Scientist: The target is a bacterial DUF2634 domain-containing protein.

Target sequence: MTSINTFDLQLTPGELGQQQDLNRVDGRKNLAQAIVNRFYTRRGELTKLGHPSYGSRLYLLMGEPNNIRTRKLAELYIRECLEQESRIAEIKEIRFEPPSRDLDKRNVLLTTIILQPVGESTALNIQLAINL

Starting binder: MTLAEILVEGKQTGALPASALREMVRSMSKEEIKKTKAELFEMVYEVKDQDLNDAALDIYLMVWRVLSE

Folding the sequences together gives this model.
Amino acid sequence: MTSINTFDLQLTPGELGQQQDLNRVDGRKNLAQAIVNRFYTRRGELTKLGHPSYGSRLYLLMGEPNNIRTRKLAELYIRECLEQESRIAEIKEIRFEPPSRDLDKRNVLLTTIILQPVGESTALNIQLAINL
Amino acid sequence: MTLAEILVEGKQTGALPASALREMVRSMSKEEIKKTKAELFEMVYEVKDQDLNDAALDIYLMVWRVLSE
Repeated sequence: MTSINTFDLQLTPGELGQQQDLNRVDGRKNLAQAIVNRFYTRRGELTKLGHPSYGSRLYLLMGEPNNIRTRKLAELYIRECLEQESRIAEIKEIRFEPPSRDLDKRNVLLTTIILQPVGESTALNIQLAINL
Repeated sequence: MTLAEILVEGKQTGALPASALREMVRSMSKEEIKKTKAELFEMVYEVKDQDLNDAALDIYLMVWRVLSE
């Protein structure tokens, strides 16, 4: 129910709209969905199912201000979570947008993750919205 | 002192430059890395002194970044 479990996952338009090898596109979508599922699951929630380390600690950021420390924690939790995903060969970049000029209620951490899947030459671009 | 504590103190006091800190991480065994990550996480989560906490967070991020080189 917390806002930090809300993610807006995007693939590049070329990956979704091109008429090309659908098996490759399906595999990239499957990896992207698996990553989102890991972020949506609180680490420790699946302990009774034999998966105590599955998931992320991103939920700990709820209520935190969108400042430099929160962004460092977000990167830490993202890297910790993705270490378990064996289909990722490399995390090329984790980037956060600066805080919105509208300080109203837009405590949203807009996140871009660029990663290299195993066995592919094309990076996967994942965009998230982490509600703080 | 554990490796996590050595890294964090070296960062906080300025006794170890960034290149030395990274080289220490590169020389660690898989078991040392596992233990050090766990201790750094606990420091980031539990330590109340803000300056020490910030150093621990910077070191923990450095460890993750070095291992992905």

All structures and outcomes here come from computation rather than experiment.

What does L57→P do in the binder's fourth helix?

Colleague: It is expected to hurt. L57 lies against the target's R69, K72 and L73, and with proline no reliable pose emerges. Proline probably disturbs the helix as well as removing leucine's nonpolar bulk. The starting design remains the reference, our best so far.

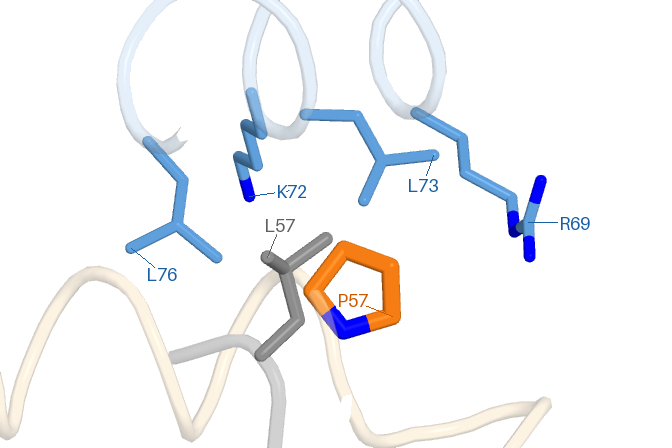
L57→P near the target's R69, K72, L73 and L76, with the old side chain gray, the new one orange and target residues blue. In every panel, a dashed line is a polar contact in that particular model; the text follows the consensus of the predictions, so the two can differ.

Scientist: What about N53→S with W64→Y, in the same helix?

Colleague: Predicted affinity rises sharply, and this variant becomes the reference. Serine keeps asparagine's hydrogen bond to the target's R69, while tyrosine covers the target's L76, R79, E80 and E83 as tryptophan does. Such similar contacts don't explain the gain, and neither substitution can be credited alone.

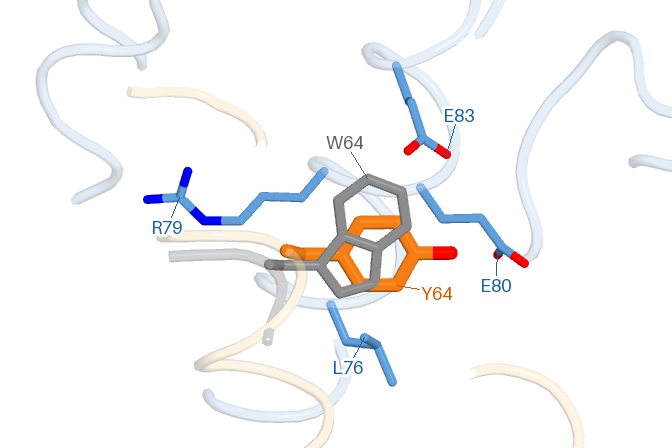
W64→Y beside the target's L76, R79, E80 and E83.

Scientist: How does L57→A fare?

Colleague: It is predicted to bind far more weakly, and it has no dependable pose. Alanine suits helices, so the likely problem is that a methyl group cannot fill leucine's space against the target's R69, K72 and L73.

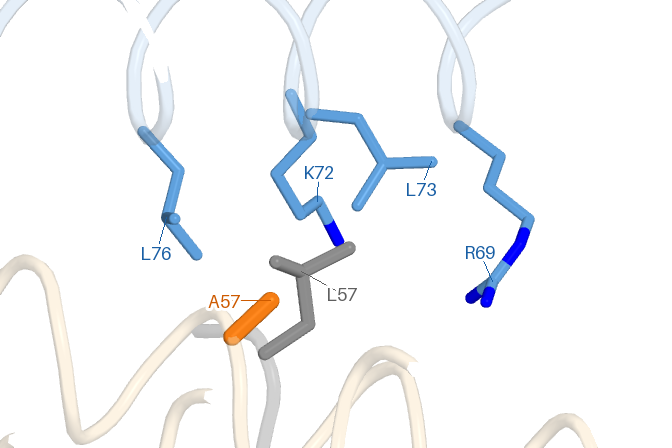
L57→A with the target's R69, K72, L73 and L76.

Scientist: And L61→N, one turn along?

Colleague: That is expected to hurt badly. Leucine rests on the target's K72, E75 and L76. Asparagine still touches the last two and hydrogen-bonds to the backbone of K72 and L76, but the binder's S68 loses its hydrogen bond to the target's R79. The new polar bonds seem a poor exchange for nonpolar packing.

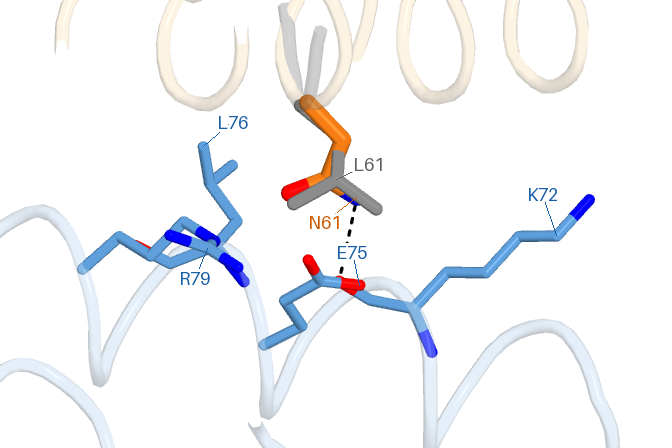
L61→N among the target's K72, E75, L76 and R79.

Scientist: What happens with E69→Q, at the binder's end?

Colleague: Predicted affinity is essentially unchanged, so the reference stays. Neither side chain makes a lasting target contact from this loop, which may be why the charge matters little.

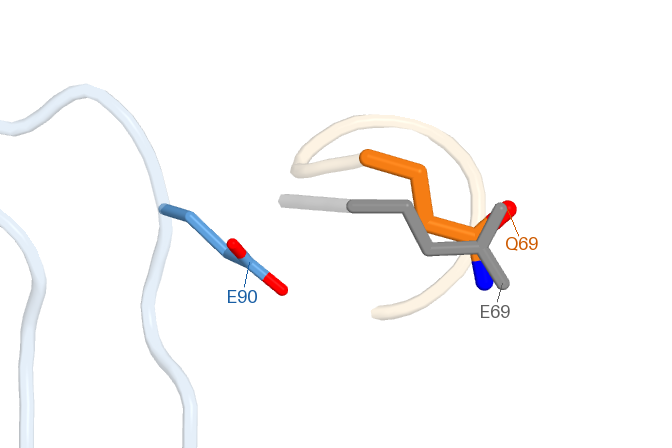
E69→Q and the target's E90.

Scientist: Suppose we combine D54→R and E69→T.

Colleague: The pair is predicted to diminish binding greatly, leaving no credible pose. D54, in the fourth helix, forms a salt bridge with the target's R69, so arginine would put like charges together. That is the likelier cause, since the binder's E69 has no stable contact, but it isn't isolated.

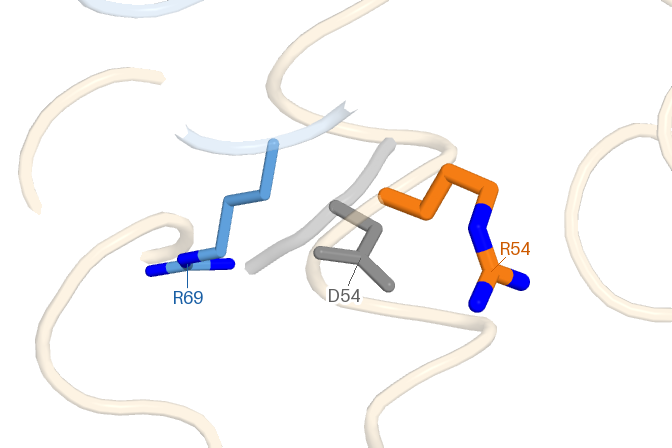
D54→R next to the target's R69.

Scientist: What about R65→M, late in the fourth helix?

Colleague: Predicted affinity falls. Arginine forms a salt bridge with the target's E75, though it also lies against the like-charged R79. Methionine retains only the R79 packing. The binder's L57 also loses touch with the target's R69, and its S68 with R79, so the cost may extend beyond the bridge.

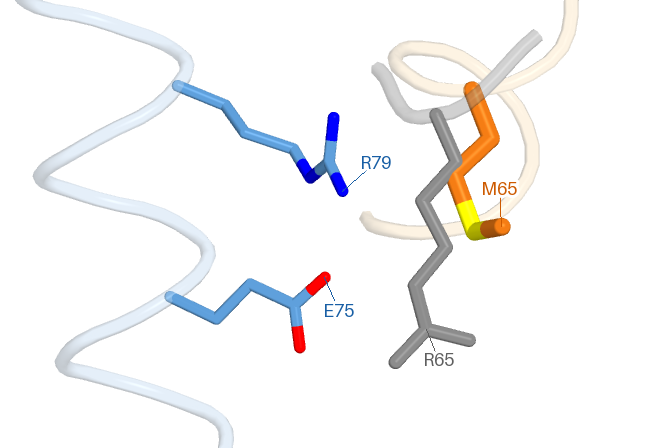
R65→M by the target's E75 and R79.

Scientist: How about Y64→K?

Colleague: It is expected to hurt severely, and the binder can't be placed with confidence. Lysine might seem suited to the target's E80 and E83, but it probably cannot replace a broad ring that also covers L76 and R79.

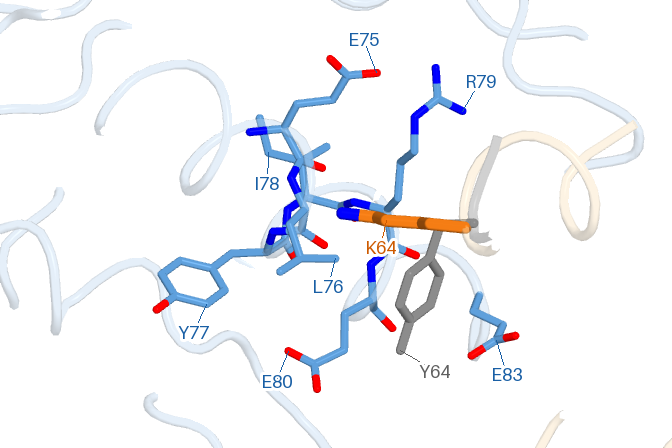
Y64→K laid onto the reference pose, with the target's E75 through E80 and E83.

Scientist: What does L61→F give?

Colleague: A variant predicted to bind much more weakly, with no convincing pose. Phenylalanine is nonpolar too, but its rigid ring may not fit leucine's place against the target's K72, E75 and L76.

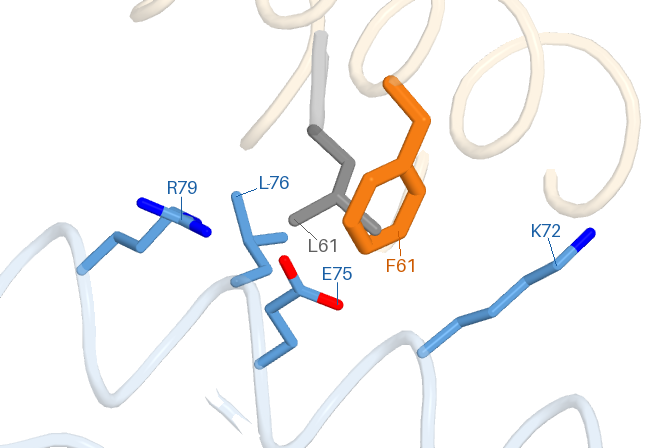
L61→F with the target's K72, E75, L76 and R79.

Scientist: And V44→W, in the third helix?

Colleague: It is predicted to diminish binding. Valine's contact is a backbone hydrogen bond with the target's R69, whereas tryptophan leans on the target's L73, L76 and Y77. The bulk may shift the helix enough to forfeit that bond, despite the added packing.

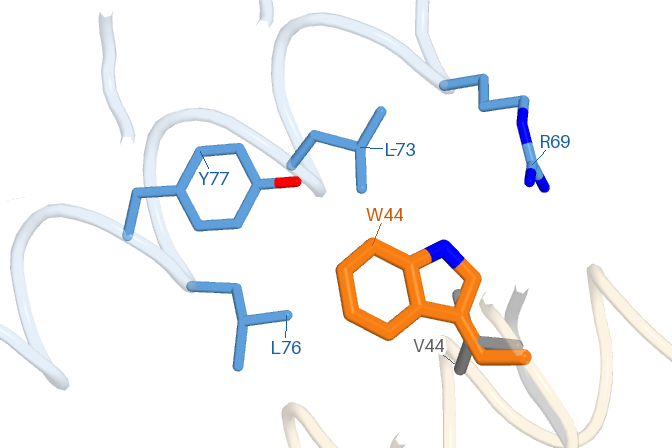
V44→W near the target's R69, L73, L76 and Y77.

Scientist: What comes of Y60→H with R65→E, both in the fourth helix?

Colleague: Predicted affinity holds about level, and neither is kept. Histidine touches the target's L76 as tyrosine does, while glutamate gives up arginine's contacts with the target's E75 and R79. The binder's Y64 gains a hydrogen bond to the target's E83, but L57 parts from the target's R69 and S68 from its R79. Gains and losses may cancel.

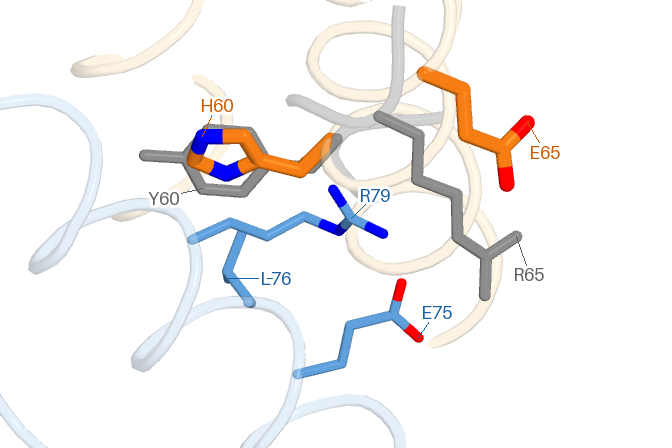
R65→E and Y60→H with the target's E75, L76 and R79.

Scientist: What about Y45→K together with Y64→N?

Colleague: Predicted affinity drops steeply, and no trustworthy pose remains. The binder's Y45, in the third helix, packs against and hydrogen-bonds to the target's Y77, while Y64 spans the patch from the target's L76 to E83. Both rings go at once, so the blame can't be divided.

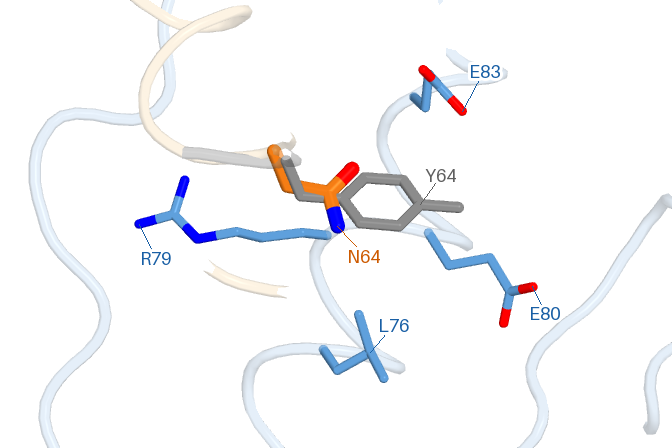
Y64→N laid onto the reference pose, beside the target's L76, R79, E80 and E83.

Scientist: And Y45→H?

Colleague: It is predicted to boost binding greatly and joins the reference. Histidine keeps both the hydrogen bond and the packing with the target's Y77. A smaller polar ring may fit better, though the contacts alone don't show why.

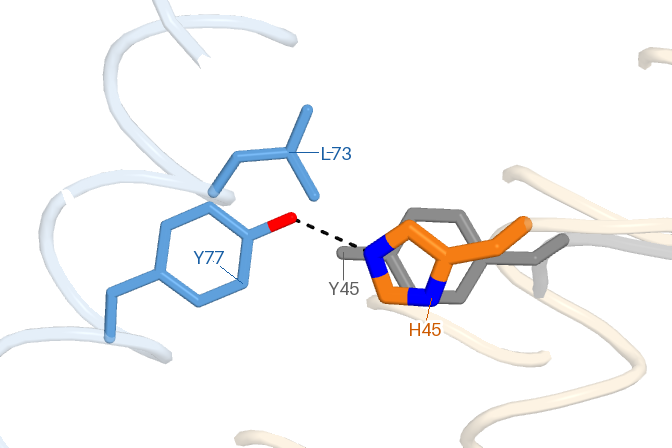
Y45→H near the target's L73 and Y77.

Scientist: How does D58→N do, in the fourth helix?

Colleague: It is expected to hurt a great deal. The salt bridge to the target's K72 becomes a neutral hydrogen bond, and the binder's L57 loses contact with the target's R69. With the shape nearly unchanged, the negative charge appears to be what matters.

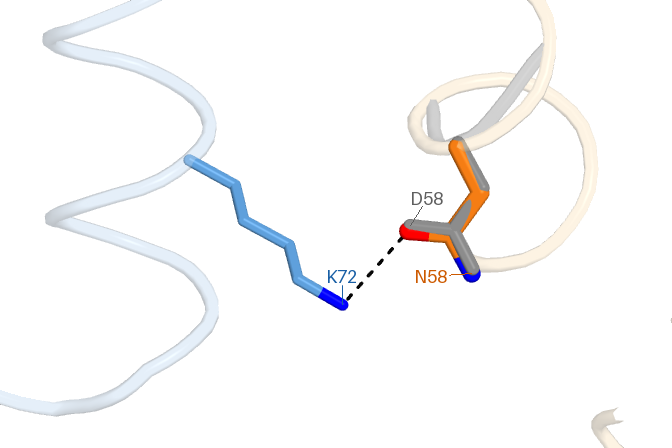
D58→N beside the target's K72.

Scientist: What if H45→N accompanies D58→W?

Colleague: That variant is predicted to bind far more weakly and lacks a reliable pose. It removes both the ring against the target's Y77 and the charge paired with the target's K72. Either loss could contribute, as could tryptophan's bulk.

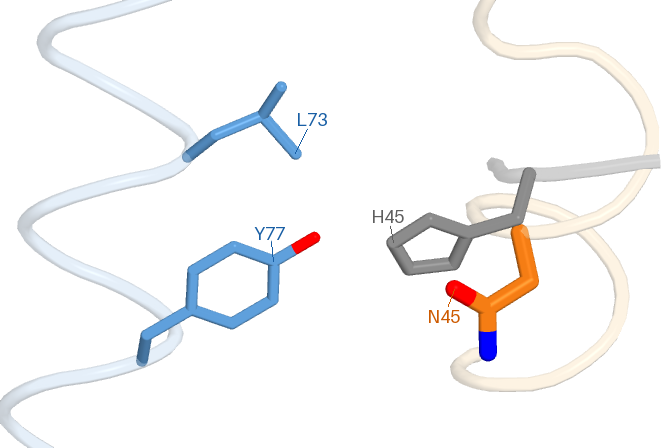
H45→N laid onto the reference pose, with the target's L73 and Y77.

Scientist: How about L57→I with L61→V?

Colleague: Predicted affinity falls. Isoleucine keeps the target's R69, K72 and L73 but misses L76, which L57 reaches in the current reference. Valine keeps the target's E75 and L76 but misses K72. Both branch close to the backbone, which may limit reach and suit the helix less, though their effects can't be separated.

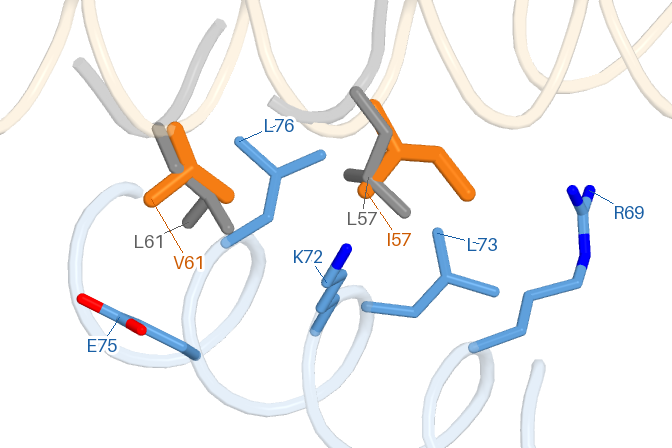
L57→I and L61→V against the target's R69, K72, L73, E75 and L76.

Scientist: What does Y60→H do by itself?

Colleague: It is expected to help, and it enters the reference. Both rings rest on the target's L76, so the contacts offer no explanation. R65→E may have masked this benefit earlier, although that variant also had tyrosine at binder position 45.

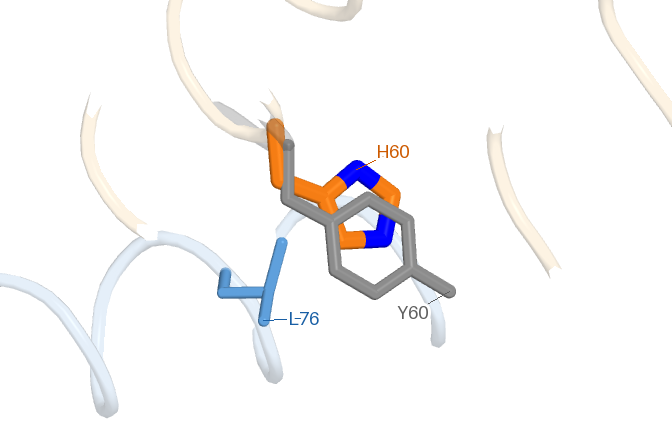
Y60→H next to the target's L76.

Scientist: And L57→N?

Colleague: Predicted affinity plunges, and the pose becomes uncertain. Asparagine is near leucine's size but polar, so it probably sits poorly on the target's L73 and L76 and the hydrocarbon stems of its R69 and K72.

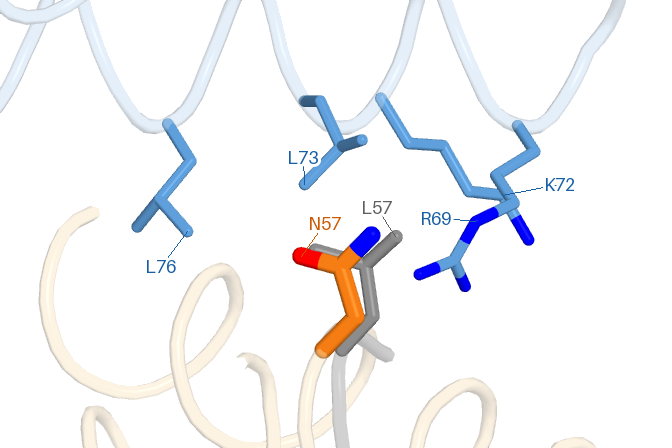
L57→N among the target's R69, K72, L73 and L76.

Scientist: What about L61→M?

Colleague: It is predicted to diminish binding sharply. Of leucine's target partners, K72, E75 and L76, methionine keeps only E75, and the binder's L57 slips off the target's R69. As with phenylalanine, nonpolar character seems insufficient without leucine's shape.

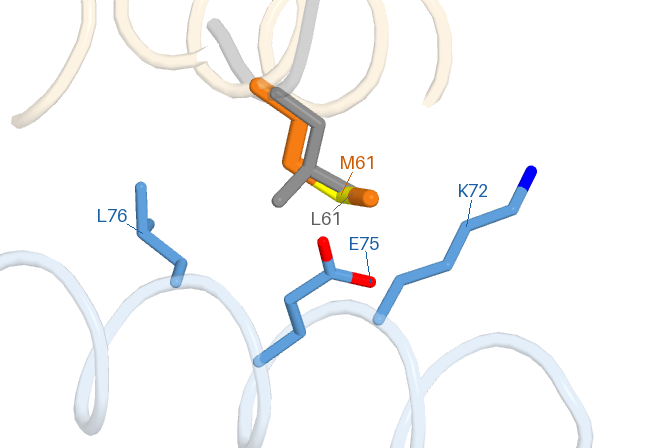
L61→M with the target's K72, E75 and L76.

Scientist: Which design comes out best?

Colleague: The one carrying Y45→H, N53→S, Y60→H and W64→Y. It has a confidently modelled interface and is predicted to bind far more tightly than the starting design.

Its sequence: MTLAEILVEGKQTGALPASALREMVRSMSKEEIKKTKAELFEMVHEVKDQDLSDAALDIHLMVYRVLSE

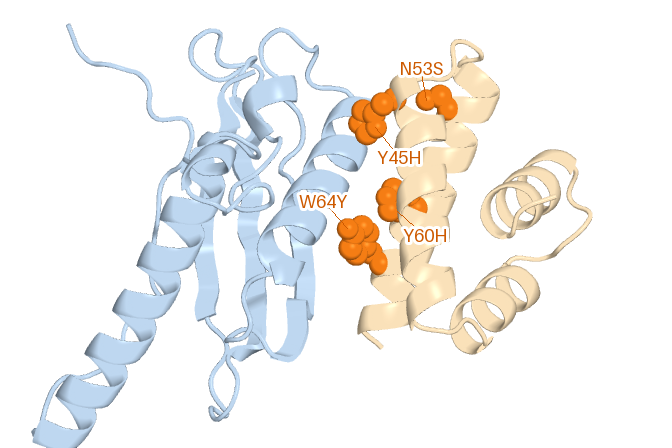
The final complex, with the target pale blue, the binder pale orange and side chains that differ from the start as orange spheres.

Scientist: So what does this target want from a binder?

Colleague: The predictions favor leucines at binder positions 57 and 61, against the target helix around K72, L73 and L76. Beside them, they favor negative charges at 58 and probably 54, paired with the target's K72 and R69. Rings complete the surface: histidine at 45 against the target's Y77, histidine at 60 on its L76, and tyrosine at 64 across its L76, R79 and E80. That tyrosine's benefit is seen only together with serine at 53, which hydrogen-bonds to the target's R69.

Arginine at binder position 65, facing the target's E75, is preferred over methionine, though its salt bridge may be dispensable. The binder's K37 and F41 contact the target's E83 and R57 but are untested. The predictions argue against reshaping either leucine or making it polar, neutralizing D58, putting tryptophan at 44, or giving up the ring at 64.